Editing an antibody Fv against a PepSY-like protein

The target is a beta-lactamase-inhibitor-like PepSY-like domain-containing protein.

Target sequence: MKKVVLTIAIILGGLTAQAFTPAANQSKIIKIAQEEYKEIEVSKLPTAVTDAVQKDFAGAKISKAYVNEKGEYKLEISKDGAEKTLYADKDGNWIKKQ

Starting Fv, with heavy (H:) and light (L:) chains each numbered sequentially: VH: QVQLQESGPGLVAPSQSLSITCTVSGFSLTVYPVNWVRQPPGKGLEWLGMIFDEEYQDYNSALKSRLSISKDNSKSQVFLKMNSLHTDDTARYYCARQRLGILDYWGQGTTVTVSS VL: DIVLTQSPASLSASVGETVTITCRASGNINGYLAWYQQKQGKSPQLLVYYANKLEDGVPSRFSGSGSGTQYSLKINSLQPDDFGSYYCQHLGDYPFTFGGGTKLEIK

Backbone model:
Amino acid sequence: MKKVVLTIAIILGGLTAQAFTPAANQSKIIKIAQEEYKEIEVSKLPTAVTDAVQKDFAGAKISKAYVNEKGEYKLEISKDGAEKTLYADKDGNWIKKQ
Amino acid sequence: QVQLQESGPGLVAPSQSLSITCTVSGFSLTVYPVNWVRQPPGKGLEWLGMIFDEEYQDYNSALKSRLSISKDNSKSQVFLKMNSLHTDDTARYYCARQRLGILDYWGQGTTVTVSS
Amino acid sequence: DIVLTQSPASLSASVGETVTITCRASGNINGYLAWYQQKQGKSPQLLVYYANKLEDGVPSRFSGSGSGTQYSLKINSLQPDDFGSYYCQHLGDYPFTFGGGTKLEIK
């Protein structure tokens, strides 16, 4: 039973292996980064997105714009002092809030 | 497949309120505005209003004081309410999906008769 | 609010004829205009949008034109299926008002 003592010591010394990040956590981190919106200038919006605002939300102004790594856009719009957040794809289709 | 279907009371007395439900399928109410349009018998189309959400809606100026539009995204339903009905409110009522300002899909409409 | 005046209110025509329906806006609408066809007992159907763009599946004998305050729908070589009512609609700002309609009847 000499190997039992060495096995116990190796098992105890192996606790640093718990520092390895599981692949599932890395997948979640990458997914979160892809969904994060970064502010861009309104002038950088695709024409299809600005056209969609003009055509569906006439009289609204785009005050801030954001894009994520999926190429999805978040828009802060205002009309008559009221503000609203919209989400669109690169082709000007409205999409659900992520 | 995009579909809209209106459901209403059929017959309503004057001075009462009208409630019509538009049930949609094949698209999300969170991403498309919906419009209401009516047509009196033998007459033209009249735009009533639109809703995108509680903070973004617009109405026919002449009817605005009597109209409200609301929706329930989870039930895929849009609601039209009109108060203080007159016999002139007798019409076929349509809901229609809006995309880029265009009414591209329409329901079959529901007839409402306002009569004593 | 934009008021759309359609003319004529009604017309009779024969199969094979060419007809033109007009829509006049009370102010400049910058080409933000649609045309709808409504057959009796049916819902309206989109024909033309943004003044001159043909909806997919609509026959090329339909065409829209115009700018500013003056718009037209032309139907070349009328077919039996073309008889019904036609409506213009303003699209560029709310309210999305309709014209009064044009009833196209077989002569």

All structures and effects on binding here are computed predictions, not measurements.

If the starting Fv receives L:E55A, it is predicted to bind more strongly. This CDR-L2 position has no lasting contact with the target as glutamate or as alanine, so the contacts do not explain the gain. The mutant becomes the incumbent, the design on which further edits are made.

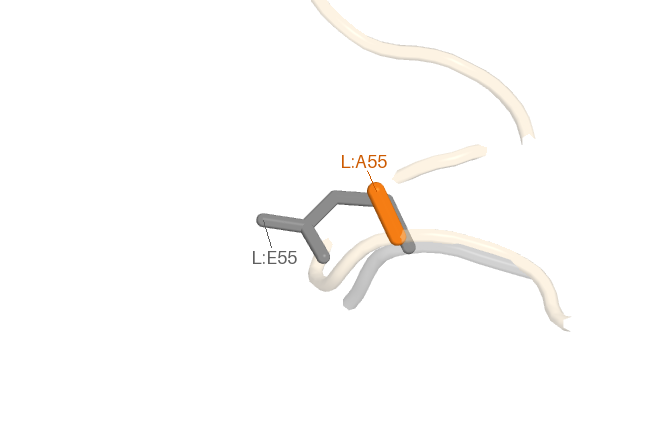
L:E55A, with the old side chain in gray and the new in orange; target residues, blue in other close-ups, are too distant to appear. The close-ups each come from a single predicted structure, whose polar contacts are dashed; only those that persist from model to model count as bonds in the text.

With H:E55S, H:Y59A and H:R99E together, the modelled complex seems far more loosely bound. Beforehand, H:E55 in CDR-H2 grazes target K84, H:R99 in CDR-H3 grazes target D56 and N93, and H:Y59 makes no consistent contact. The mutant cannot be placed reliably. A glutamate near target D56 may be repelled, but no single edit can be blamed, and all three are dropped.

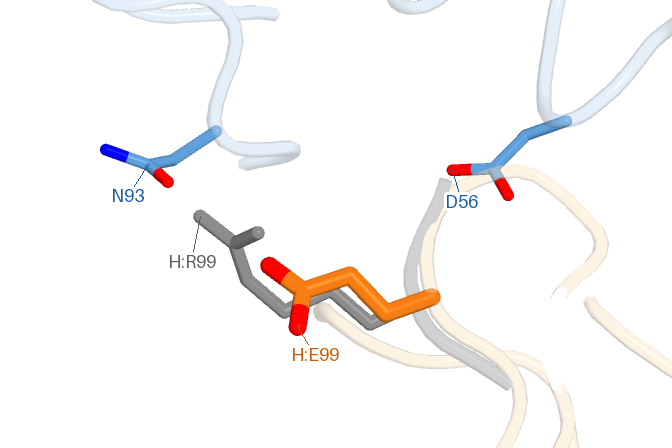
H:R99E, overlaid on the earlier pose beside target D56 and N93.

Given L:Y32L, the mutant is expected to surpass the incumbent in binding. The CDR-L1 tyrosine hydrogen-bonds to target Q54 and rests against K55, whereas leucine only brushes both. The hydrogen bond appears dispensable, though the contacts leave it unclear why a smaller side chain helps. The edit is kept.

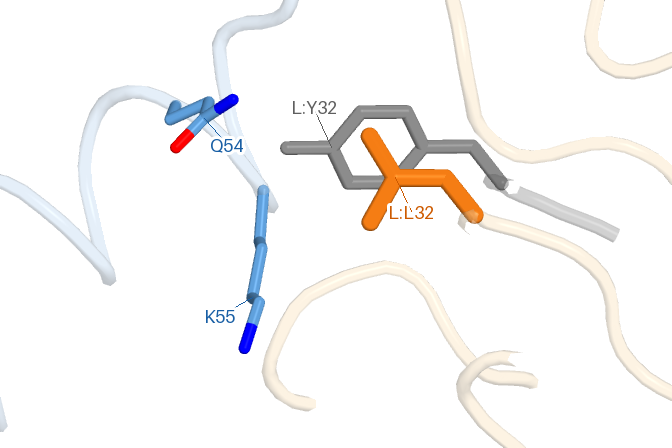
L:Y32L beside target Q54 and K55.

H:G101N reads as a large loss for predicted binding. The backbone of this CDR-H3 glycine hydrogen-bonds to target D56 and to the backbone of K55. With asparagine, no dependable binding pose emerges, perhaps because so close an approach leaves no room for a side chain. Glycine stays.

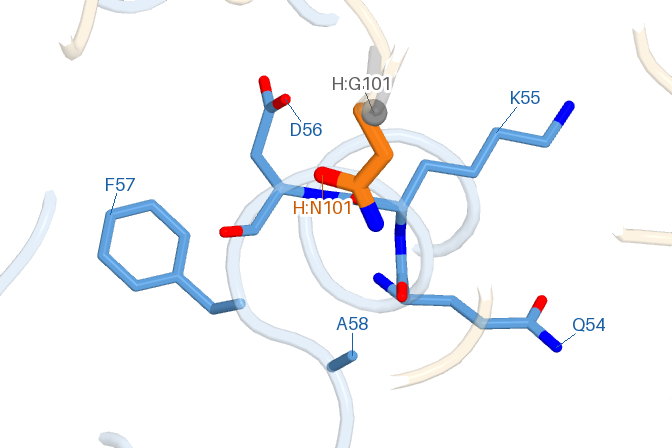
H:G101N, overlaid on the earlier pose near target K55, D56 and F57.

When H:Y56E is introduced, predicted binding is greatly weakened. The CDR-H2 tyrosine lies against target F57, K79 and K84, while the glutamate mutant has no well-defined placement. An acid might seem a good partner for the lysines, but it probably cannot replace the broad ring surface that meets F57 and their hydrocarbon stems. The edit is discarded.

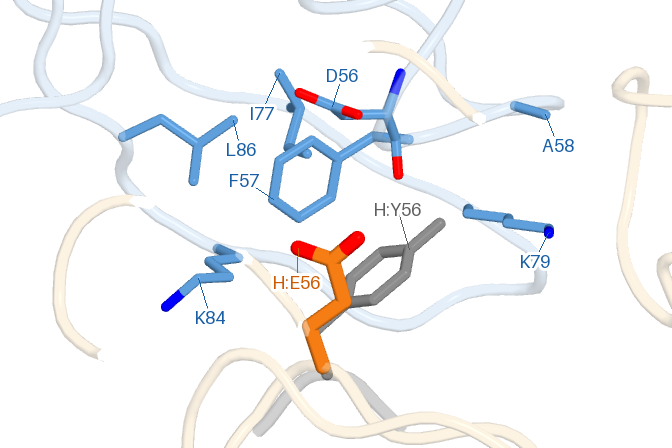
H:Y56E, overlaid on the earlier pose among target F57, K79 and K84.

If the incumbent takes H:G101L, it is predicted to bind far less strongly. Glycine's backbone bonds to target K55 and D56 again give way to an uncertain pose. A nonpolar side chain fares as a polar one does, suggesting that the position needs glycine's small size or backbone flexibility. The incumbent stands.

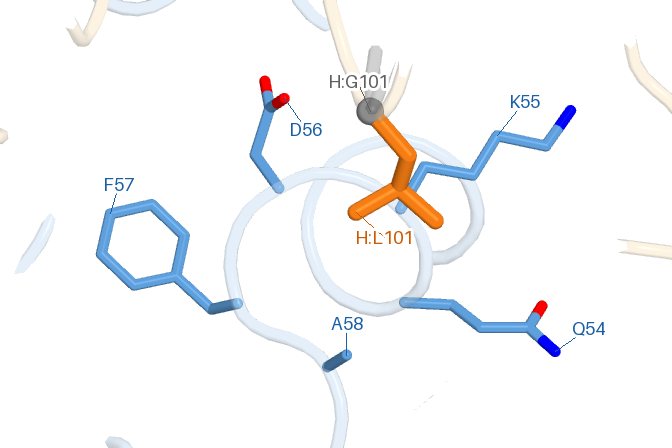
H:G101L, overlaid on the earlier pose near target K55, D56 and F57.

With H:F52W, the modelled complex seems much more loosely bound. The CDR-H2 phenylalanine nestles among target F57, K84 and W94, and the tryptophan mutant cannot be positioned with confidence. Aromatic character alone seems insufficient, and the larger double ring may not fit. Phenylalanine is retained.

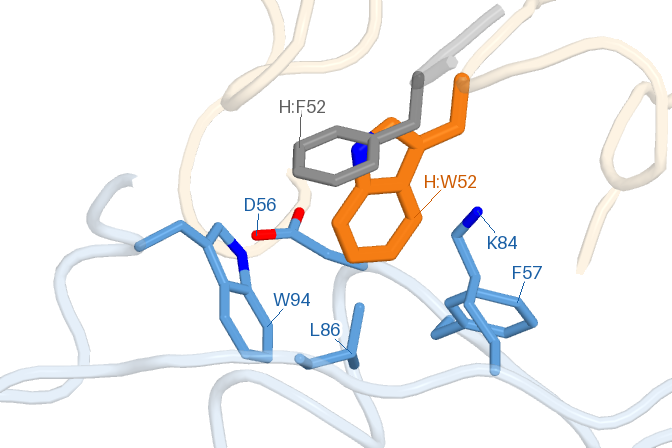
H:F52W among target F57, K84, L86 and W94.

Given H:Y56H, the mutant is expected to fall far short of the incumbent in binding. Tyrosine's packing against target F57, K79 and K84 is replaced by no trustworthy arrangement. Histidine keeps a ring but, like glutamate, is smaller and more polar, so the site probably needs more nonpolar surface. Tyrosine stays.

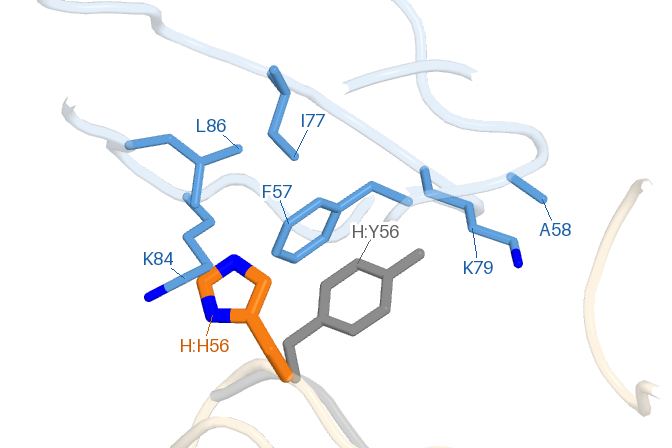
H:Y56H, overlaid on the earlier pose among target F57, K79 and K84.

H:F52K amounts to a heavy loss for computed binding. It removes the ring that meets target F57, K84 and W94, and leaves the pose unresolved. Lysine would put a positive charge in a largely hydrophobic patch next to a target lysine, a likely mismatch. The edit is dropped.

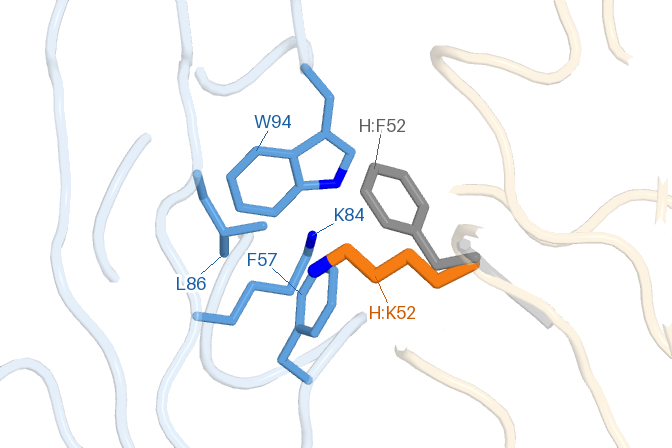
H:F52K, overlaid on the earlier pose among target F57, K84, L86 and W94.

When H:S28E, H:V31N and H:R99K are introduced together, predicted binding improves. In CDR-H1, H:E28 skims target K96 as serine does, and H:N31 keeps valine's contact with target W94 but not I95. H:K99, like arginine, only grazes target D56. Elsewhere, H:D58 loses its salt bridge to target K79, and H:G101 its backbone bond to target K55. An acid near K96 may help, but the contacts do not account for the gain, and no edit is isolated. All three are carried forward.

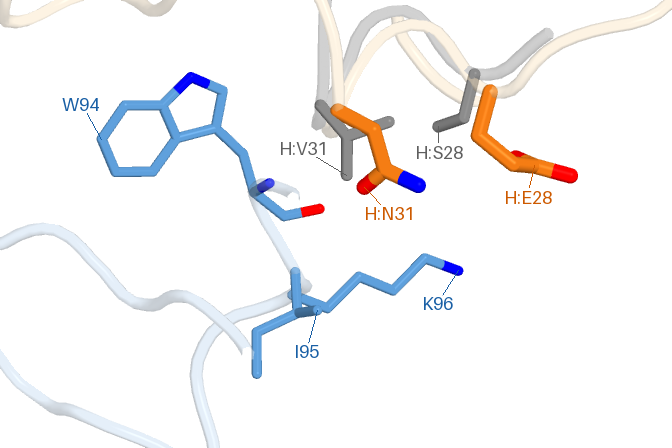
H:V31N and H:S28E with target W94, I95 and K96.

If this new incumbent receives H:D58E, it is predicted to bind more strongly. The CDR-H2 aspartate hardly reaches target K79, whereas glutamate forms a salt bridge with it. The extra methylene plausibly brings the same charge within better range. L:Y94 also gains packing against target F57. The edit is kept.

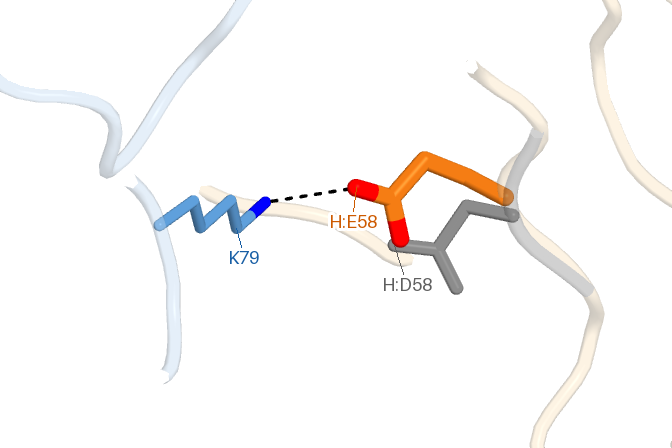
H:D58E beside target K79.

With H:F52Y, the modelled complex seems about as tightly bound. Both rings sit against target F57, K84, L86 and W94. Given the tryptophan and lysine results, the site appears to favor a six-membered aromatic ring, with the hydroxyl merely tolerated. The incumbent keeps phenylalanine.

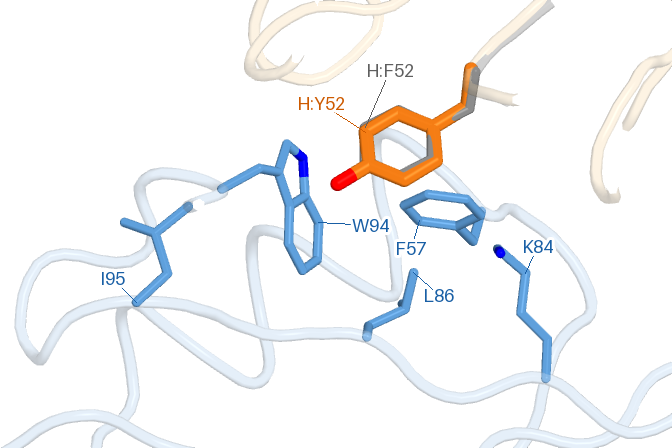
H:F52Y among target F57, K84, L86 and W94.

Given H:L100I, the mutant is expected to roughly equal the incumbent in binding. At this CDR-H3 position, isoleucine loses leucine's contact with target A52 but preserves the packing against K55 and the backbone hydrogen bond to D56, which may matter more. Leucine stays.

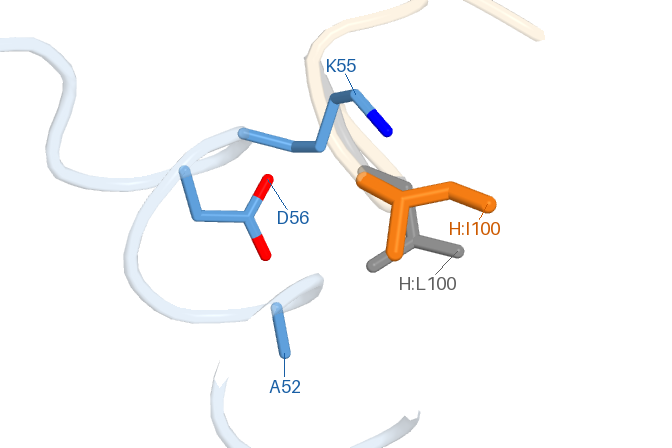
H:L100I with target A52, K55 and D56.

H:Q98K comes out as a large loss for predicted binding. The CDR-H3 glutamine hydrogen-bonds to target D56. Lysine could in principle pair with that acid, yet no reliable complex is obtained. Its length or charge may disturb the close hydrogen bonding around D56. The edit is discarded.

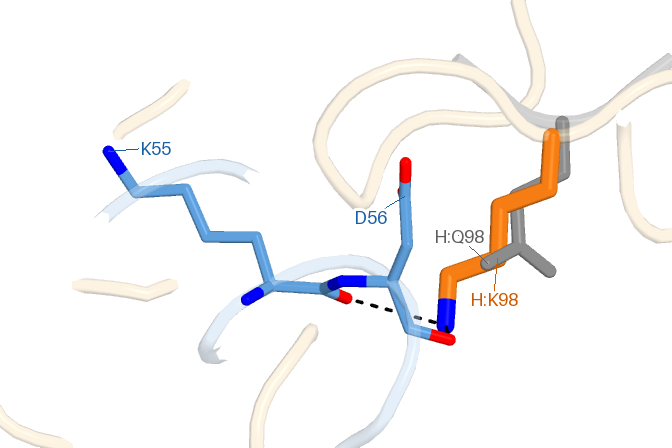
H:Q98K beside target K55 and D56.

When H:F52Y, H:L100Y and L:L32F are introduced together, predicted binding is greatly weakened. H:Y52 still meets target F57, K84 and W94 but misses L86. H:Y100 retains leucine's contacts and adds a hydrogen bond to the backbone of target D91. L:F32 brushes target Q54 as well as K55. The pose shifts, and H:T30 loses contact with target K96. Since H:F52Y alone is neutral, the added bulk at the other two positions, or the combination, is the likelier cause. None is kept.

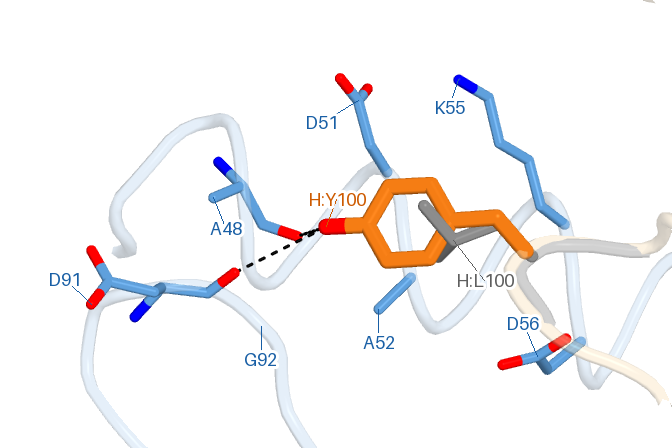
H:L100Y with nearby target residues including A52, K55, D56 and D91.

If the incumbent takes L:Y50F, it is predicted to bind about as strongly. Either CDR-L2 ring leans on target K55, so the hydroxyl seems to contribute little. The incumbent is unchanged.

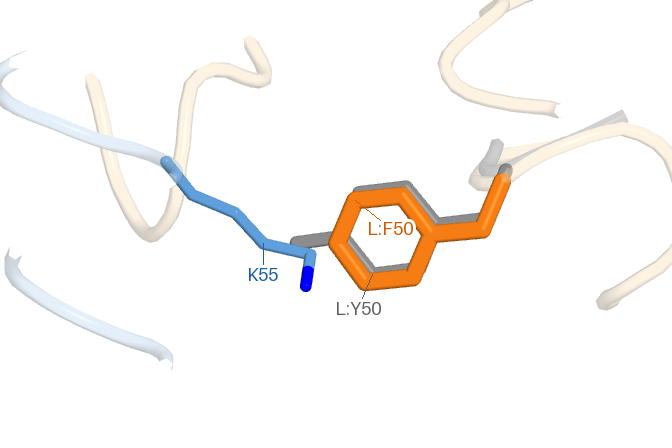
L:Y50F beside target K55.

The best design overall carries L:E55A, L:Y32L, H:S28E, H:V31N, H:R99K and H:D58E. It is predicted to bind far better than the starting Fv, and its interface is modelled with confidence.

Final sequence: VH: QVQLQESGPGLVAPSQSLSITCTVSGFELTNYPVNWVRQPPGKGLEWLGMIFDEEYQEYNSALKSRLSISKDNSKSQVFLKMNSLHTDDTARYYCARQKLGILDYWGQGTTVTVSS VL: DIVLTQSPASLSASVGETVTITCRASGNINGLLAWYQQKQGKSPQLLVYYANKLADGVPSRFSGSGSGTQYSLKINSLQPDDFGSYYCQHLGDYPFTFGGGTKLEIK

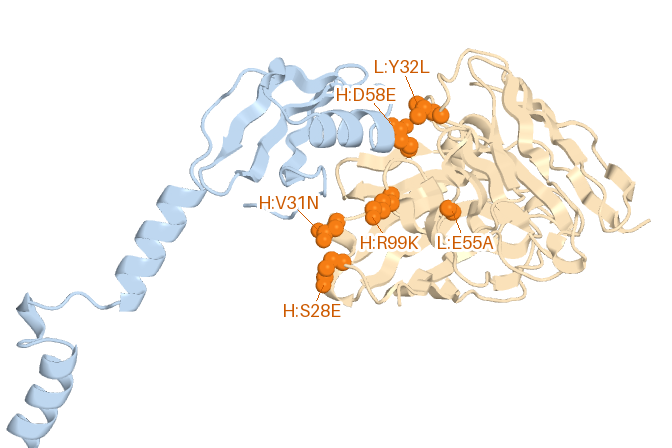
The final complex, with the target pale blue, the binder pale orange and side chains that differ from the start as orange spheres.

The predictions favor a binder that fits closely around target D56 and lays aromatic rings against target F57. D56 takes hydrogen bonds from H:Q98 and the backbones of H:L100 and H:G101, while L:Y94 bonds to its backbone. This region favors glutamine at H:98, leucine or isoleucine at H:100 and glycine at H:101. The patch of target F57, K84, L86 and W94 suits phenylalanine or tyrosine at H:52, with tyrosine alongside at H:56. Either ring serves at L:50 against target K55.

Around this core, the predictions favor acids facing the target's lysines. H:E58 and L:D93 pair with K79, and H:D53 and H:E55 with K84, although only the preference for glutamate over aspartate at H:58 is tested alone. Leucine is preferred to tyrosine at L:32, and alanine to glutamate at L:55. The predictions argue against a side chain at H:101, tryptophan or lysine at H:52, smaller polar residues at H:56 and lysine at H:98. They also suggest caution with an acid at H:99 or extra bulk at H:100 and L:32, though that evidence comes only from combined edits.